The target was flagellar hook protein FlgE from Methylophaga.

Target sequence: MSSISALQSAYQGIQNGVQRASQNSAELTKAAANGGDIISPSVALKQAELQVAVSARALEVTNDTLGTILDITV

Starting minibinder: SLEAQERFLIRQMAKLRATIRRHERFLRDNPDASDEALASAREMVKGGRRILRILRPALRRVRRALRRRRRAAQ

In silico complex, binder last:
């Protein structure tokens, strides 16, 4: 995997994780108000948090290895 | 581009702040919600804050690269 592909994948992972966190947060709020299932959105939010953390760490390690921040399309 | 990376990270952090505020509002407005709902909302706030702590350095690095580019162009 090239350094450019790794950086693009890391940014995609951040986007996906943040989107999932936002979606699961809205589902949790709706479920709590209507007495629905709050367990599934809570678990999914923790998974989204982990995805963002791993992706952001991958971004940091890759940029540190290169010694610079590449000008890539995101 | 570096500008696109900056805008991207700003947007992701804004989504996270909105999610955090939604759950803080839920906690404020629903003190009598079930123990599970309250615990889940608190975990959402904590998780969102952890993700922000990870994304802030990533944004700072992109902004630093933009500043270096501006200085080199003068």
């Amino acid at each position: 995997m090239s350094s450019i592909s790794a950086l693009q994948s890391a940014y995609q992972g951040i986007q996906n994780g943040v989107q999932r966190a936002s979606q699961n947060s809205a589902e949790l709020t709706k479920a709590a108000a209507n007495g629905g299932d709050i367990i599934s959105p809570s678990v999914a939010l923790k998974q989204a948090e982990l995805q963002v953390a791993v992706s952001a760490r991958a971004l940091e390690v890759t940029n540190d290895t290169l010694g610079t921040i590449l000008d890539i399309t995101v | 581009s570096l500008e696109a990376q900056e805008r991207f990270l700003i947007r992701q952090m804004a989504k996270l702040r909105a999610t955090i505020r939604r759950h803080e509002r839920f906690l404020r407005d629903n003190p009598d919600a079930s123990d599970e709902a309250l615990a889940s909302a608190r975990e959402m706030v904590k998780g969102g804050r952890r993700i922000l702590r990870i994304l802030r350095p990533a944004l700072r690095r992109v902004r630093r690269a933009l500043r270096r580019r501006r200085r080199a162009a003068q």

All structures and effects on binding described here were predicted from computer models, not measured.

The first design combined L2M, Q12Y, K15R and E43P. Binder L2 had touched target I69 and D71, Q12 target I14 and Q15, and K15 target V18, while E43 had paired with target K46. The set was predicted to hurt binding, so the starting design remained the incumbent. No reliable placement emerged. Proline may have disturbed the second helix, but no replacement could be singled out.

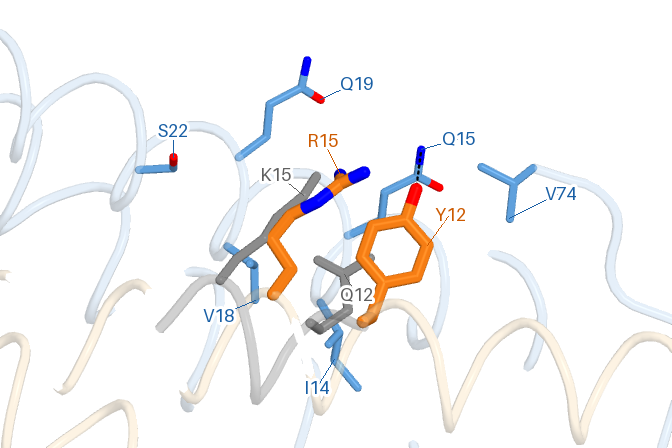
Q12Y and K15R near target I14, Q15 and V18, with old side chains gray, new ones orange and target residues blue. Here and below, any dashes link polar atoms that lie close in one sampled model; only those that persist from model to model count as bonds in the text.

R69Q replaced a second-helix arginine that had formed a salt bridge with target D71. Carrying it, the binder was predicted to be stronger and became the incumbent. Q69 only grazed D71, while binder L55 gained target V52 and I54 lost target A56. The salt bridge was apparently dispensable, though the contacts did not explain the gain.

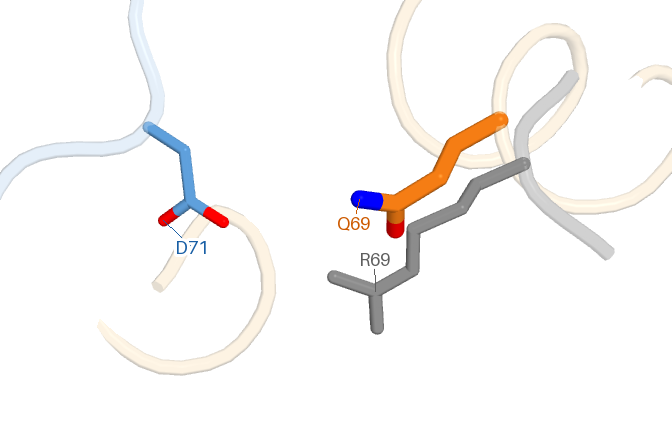
R69Q beside target D71.

R61D reversed the charge of a second-helix residue paired with target E60. With it included, the binder was expected to track the incumbent closely, and it was not kept. D61 merely brushed target I69, suggesting that this ion pair also contributed little.

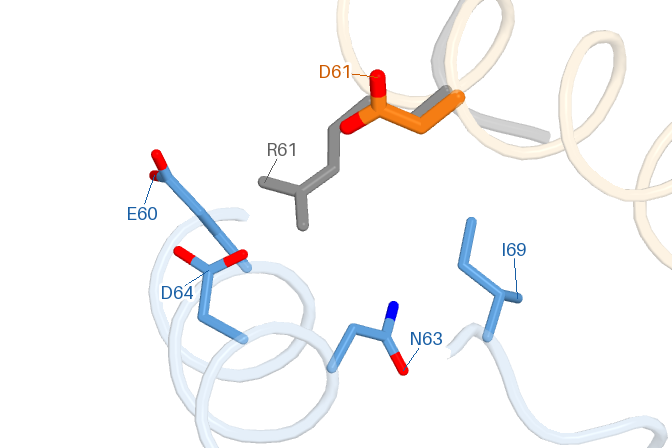
R61D near target E60, N63, D64 and I69.

E43A shortened a second-helix glutamate that by now only skimmed target L45. The predicted interaction suffered greatly, and the incumbent stayed. A43 skimmed L45 too, while distant binder S1 and L2 lost backbone hydrogen bonds to target I72 and D71. Nothing local accounted for so large a drop.

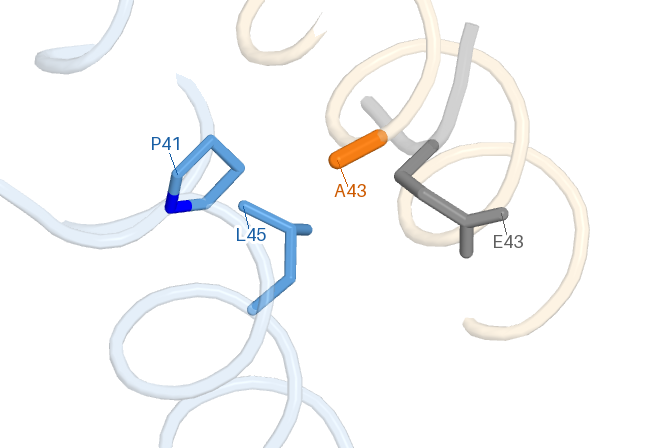
E43A near target P41 and L45.

L2Q, L9Y, L16A and S40M came together. Binder L2 had contacted target D71, L9 had grazed target Y11, and L16 and S40 had rested on target V18 and L28, respectively. The combination produced much looser predicted binding than the incumbent and was dropped. The model could not place it with confidence. Lost nonpolar contact at V18 was one possible cause among several.

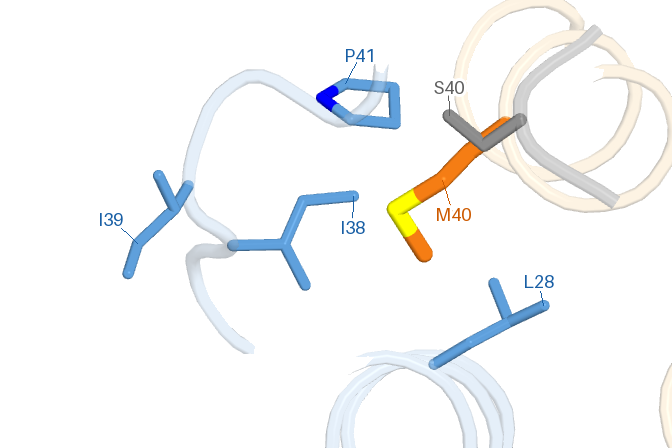
S40M near target L28, I38, I39 and P41.

I51M changed a second-helix residue lying against target E49 and V52. The predicted affinity far exceeded that of the incumbent, which this design succeeded. M51 kept both contacts and reached target A21, while binder R22 gained target A26 and T29, and H23 also met T29. The longer, unbranched side chain probably bridged the target's helices and helped seat the binder's first helix.

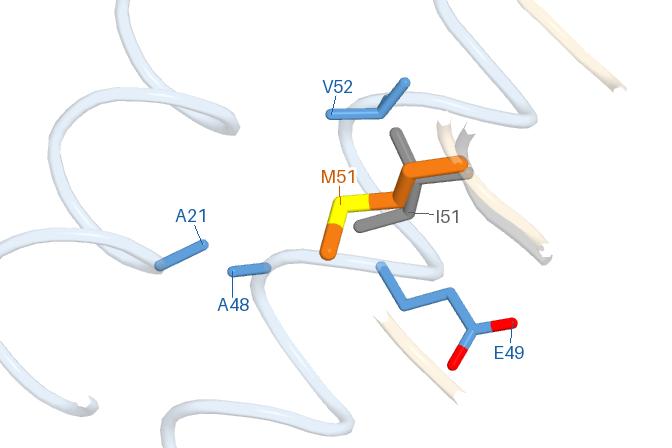
I51M among target A21, A48, E49 and V52.

The next design carried L2E, L16R, A37F and I54M. Binder L2 had touched target I69 and D71, while L16, A37 and I54 had met target V18, A32 and A53, respectively. In the prediction, the set seemed to hurt binding badly, and it was discarded. No dependable binding arrangement was found. A charge against V18 or a bulky ring against A32 might have fitted poorly, but neither was tested alone.

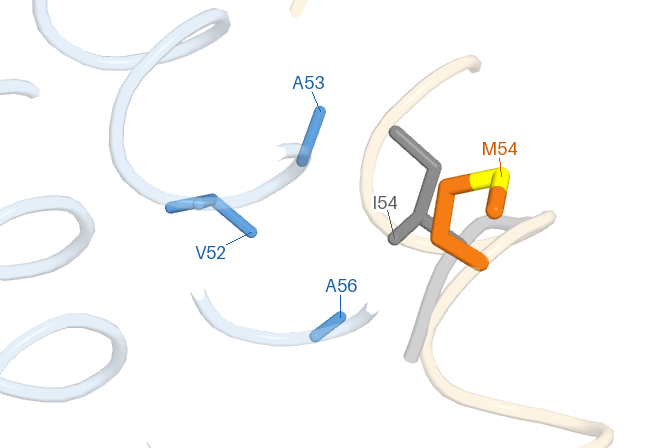
I54M near target V52, A53 and A56, with the variant laid onto the earlier design's pose.

K15M removed the charge from a first-helix residue resting on target V18. Carrying it, the binder was predicted to be about as strong as the incumbent, which stayed. M15 retained V18 and added target Q19, while binder Q5 lost its side-chain packing against target I72. Methionine probably supplied much the same nonpolar surface as the lysine's carbon chain.

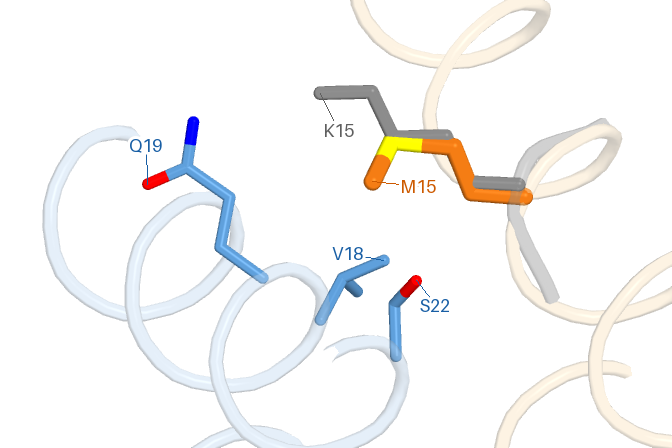
K15M beside target V18, Q19 and S22.

Q5Y replaced a first-helix glutamine that had hydrogen-bonded to target Y11 and the L70 backbone and lain against I72 and V74. With this replacement alone, the binder was expected to underperform the incumbent by far, and it was set aside. The binder shifted, putting Y5 against target Y11, L59 and I69, and binder S1 and L2 lost their bonds to target I72 and D71. The ring apparently could not be accommodated in the existing arrangement.

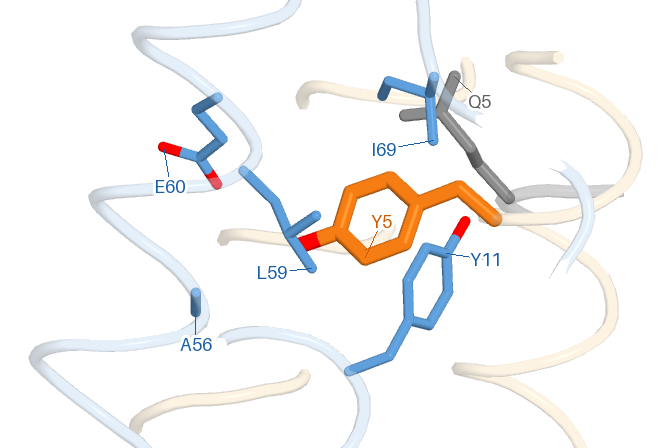
Q5Y near target Y11, L59 and I69, with the old binder laid onto the new pose.

Q5Y was then combined with F8L, M44A and G47S. Binder Q5 had held target Y11 and the target's tail, and F8 had touched target Y11, Q15 and V74. In the second helix, M44 had covered target L28 and L45, and G47 had grazed target E49. The predicted interaction benefited, and all four replacements entered the incumbent.

Y5 now lay against target L7 and Y11, L8 kept Y11 and Q15, and A44 made only faint contact. S47 hydrogen-bonded to target E49, while binder S1 and L2 gave up contacts with the target's tail. The smaller L8 may have made room for the tyrosine one turn away, although no variant separated that effect from the new hydrogen bond or M44A.

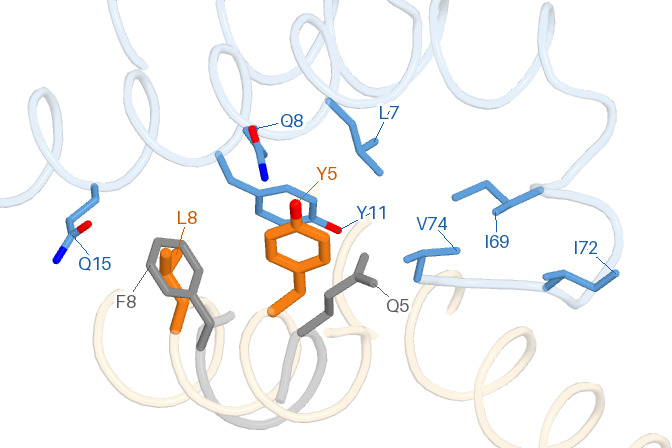
Q5Y and F8L near target L7, Y11, Q15 and V74.

R22P, R50K, A58M and R61L followed. Binder R22 had lain on target A26 and T29, and A58 had brushed target L59. R50 and R61 had formed salt bridges with target E49 and D64, respectively. The set produced looser predicted binding than the incumbent and was not kept. K50 preserved its bridge and M58 reached target A56, L59 and E60, but P22 and L61 were left with marginal contacts. Proline inside the first helix was a plausible, unproven cause.

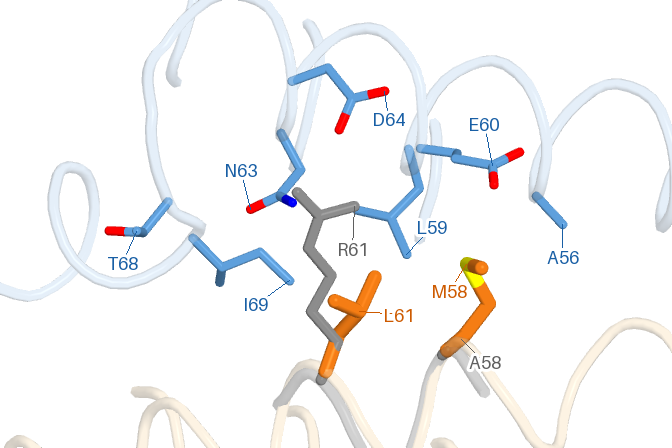
R61L and A58M near target A56, L59, E60, N63 and D64.

Y5L exchanged the ring lying against target L7 and Y11 for an aliphatic side chain. The predicted affinity trailed far behind that of the incumbent, which stayed. L5 touched only Y11 and the binder shifted, with L9 losing target Y11 and R22 losing target A26. Leucine apparently failed to hold this end in position, so hydrophobicity alone did not seem sufficient.

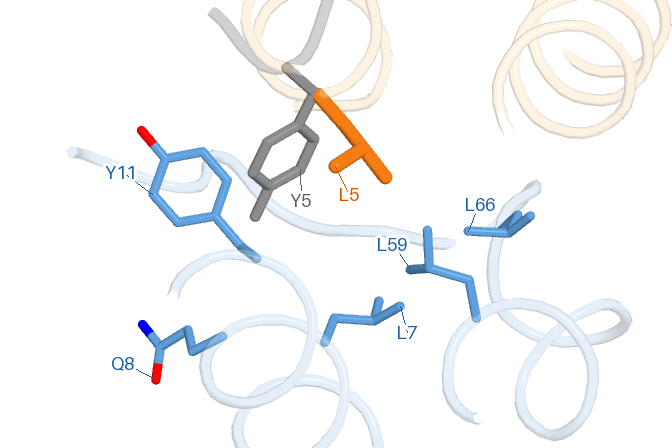
Y5L near target L7, Q8 and Y11.

R50M replaced the arginine that lay along target E49 and paired with its charge. This seemed not to matter for predicted binding, and the incumbent was retained. M50 still lay along E49, suggesting that the side-chain contact sufficed without the salt bridge.

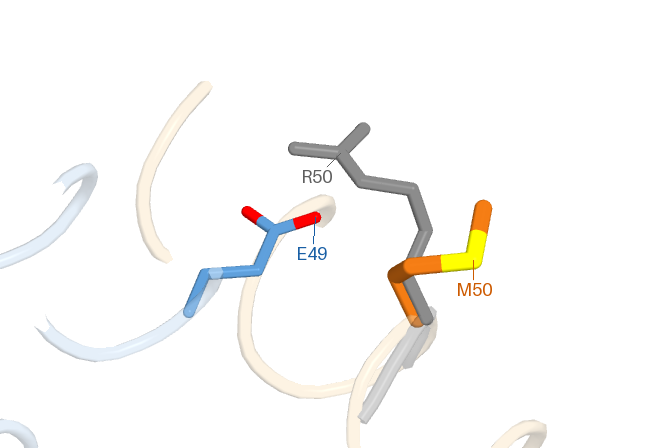
R50M beside target E49.

R22N shortened the first-helix side chain spanning target A26 and T29. Carrying it, the binder was predicted to be weaker than the incumbent, so it was dropped. N22 made no lasting contact, and binder T19 lost target S25, although H23 gained a hydrogen bond to target T29. As with proline, the replacement probably lacked arginine's reach.

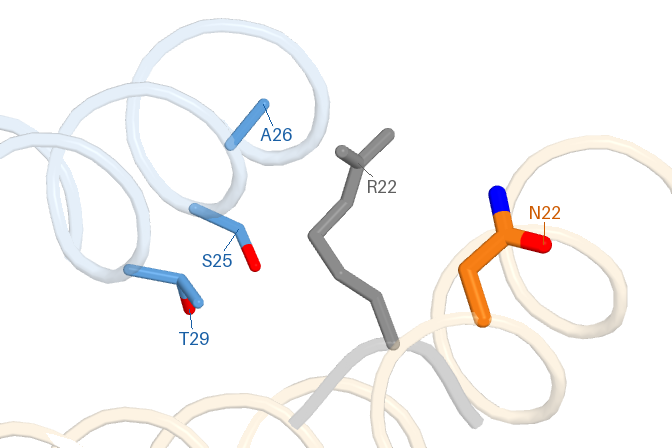
R22N near target S25, A26 and T29.

L2S, Y5N, S40L and M51N were made together. Binder L2 had no persistent contact, Y5 had touched target L7 and Y11, S40 target L28, and M51 target A21, E49 and V52. With all four included, the binder was expected to perform much like the incumbent, which stayed.

S2 remained free, N5 kept Y11, and L40 spread over target L28, I38 and S42. N51 lost A21 but touched target V52 and hydrogen-bonded to the backbone of target E49 and A53. Gains may have offset losses, and neither Y5 nor M51 appeared indispensable in this setting.

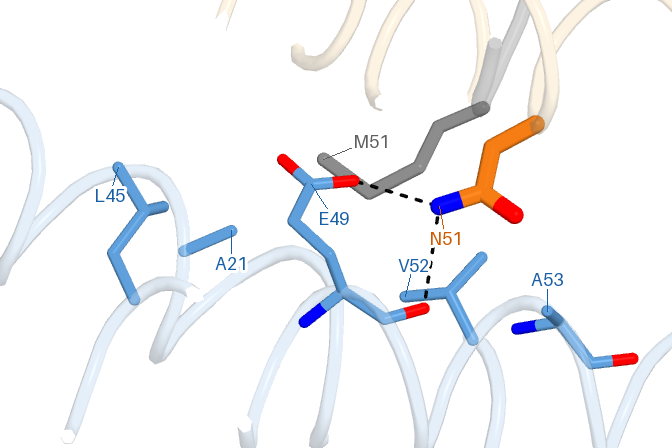
M51N among target A21, E49, V52 and A53.

L16A, now alone, trimmed the first-helix leucine resting on target V18. The predicted interaction suffered severely, and the incumbent stood. A16 no longer held any contact, while binder L55 lost target I14 and R61 lost its bridge to target D64. The leucine probably anchored the nonpolar middle of the interface, consistent with the poor predictions for both earlier combinations that replaced it.

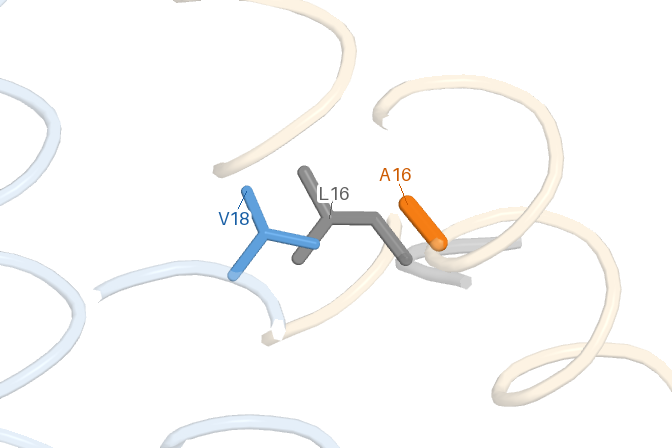
L16A beside target V18.

The best design carried Q5Y, F8L, M44A, G47S, I51M and R69Q, and was predicted to bind far better than the start, with a confidently modelled interface.

Final sequence: SLEAYERLLIRQMAKLRATIRRHERFLRDNPDASDEALASAREAVKSGRRMLRILRPALRRVRRALRRQRRAAQ

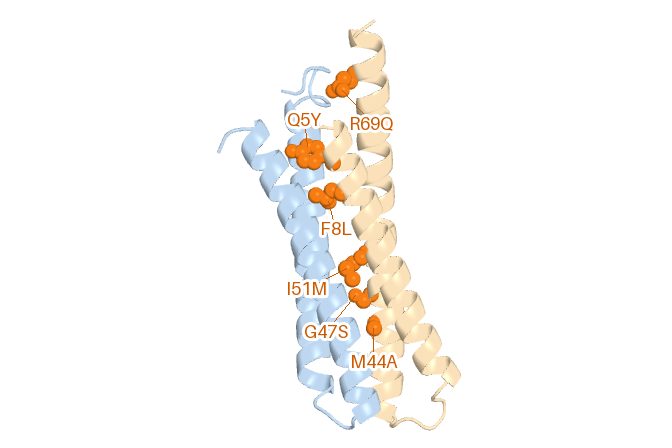
The whole final complex, with the target pale blue, the binder pale orange and side chains that differ from the start as orange spheres.

Overall, the predictions favored side chains with enough reach to cover the target's helices: leucine at binder position 16 against target V18, methionine at 51 against target A21, E49 and V52, and a long residue such as arginine at 22 across target A26 and T29. Tyrosine at 5 suited target L7 and Y11 only in the company of L8, A44 and S47, the last bonding to target E49. Asparagine at 5 and 51 was tolerated within one combination.

Charge pairing appeared less important, since the salt bridges from binder positions 50, 61 and 69 could each be lost without predicted cost, and position 15 accepted methionine. The predictions argued against shortening positions 16 or 22, alanine at 43, leucine at 5, and introducing Y5 on its own. Helical prolines also warranted caution, though they were tested only in combinations.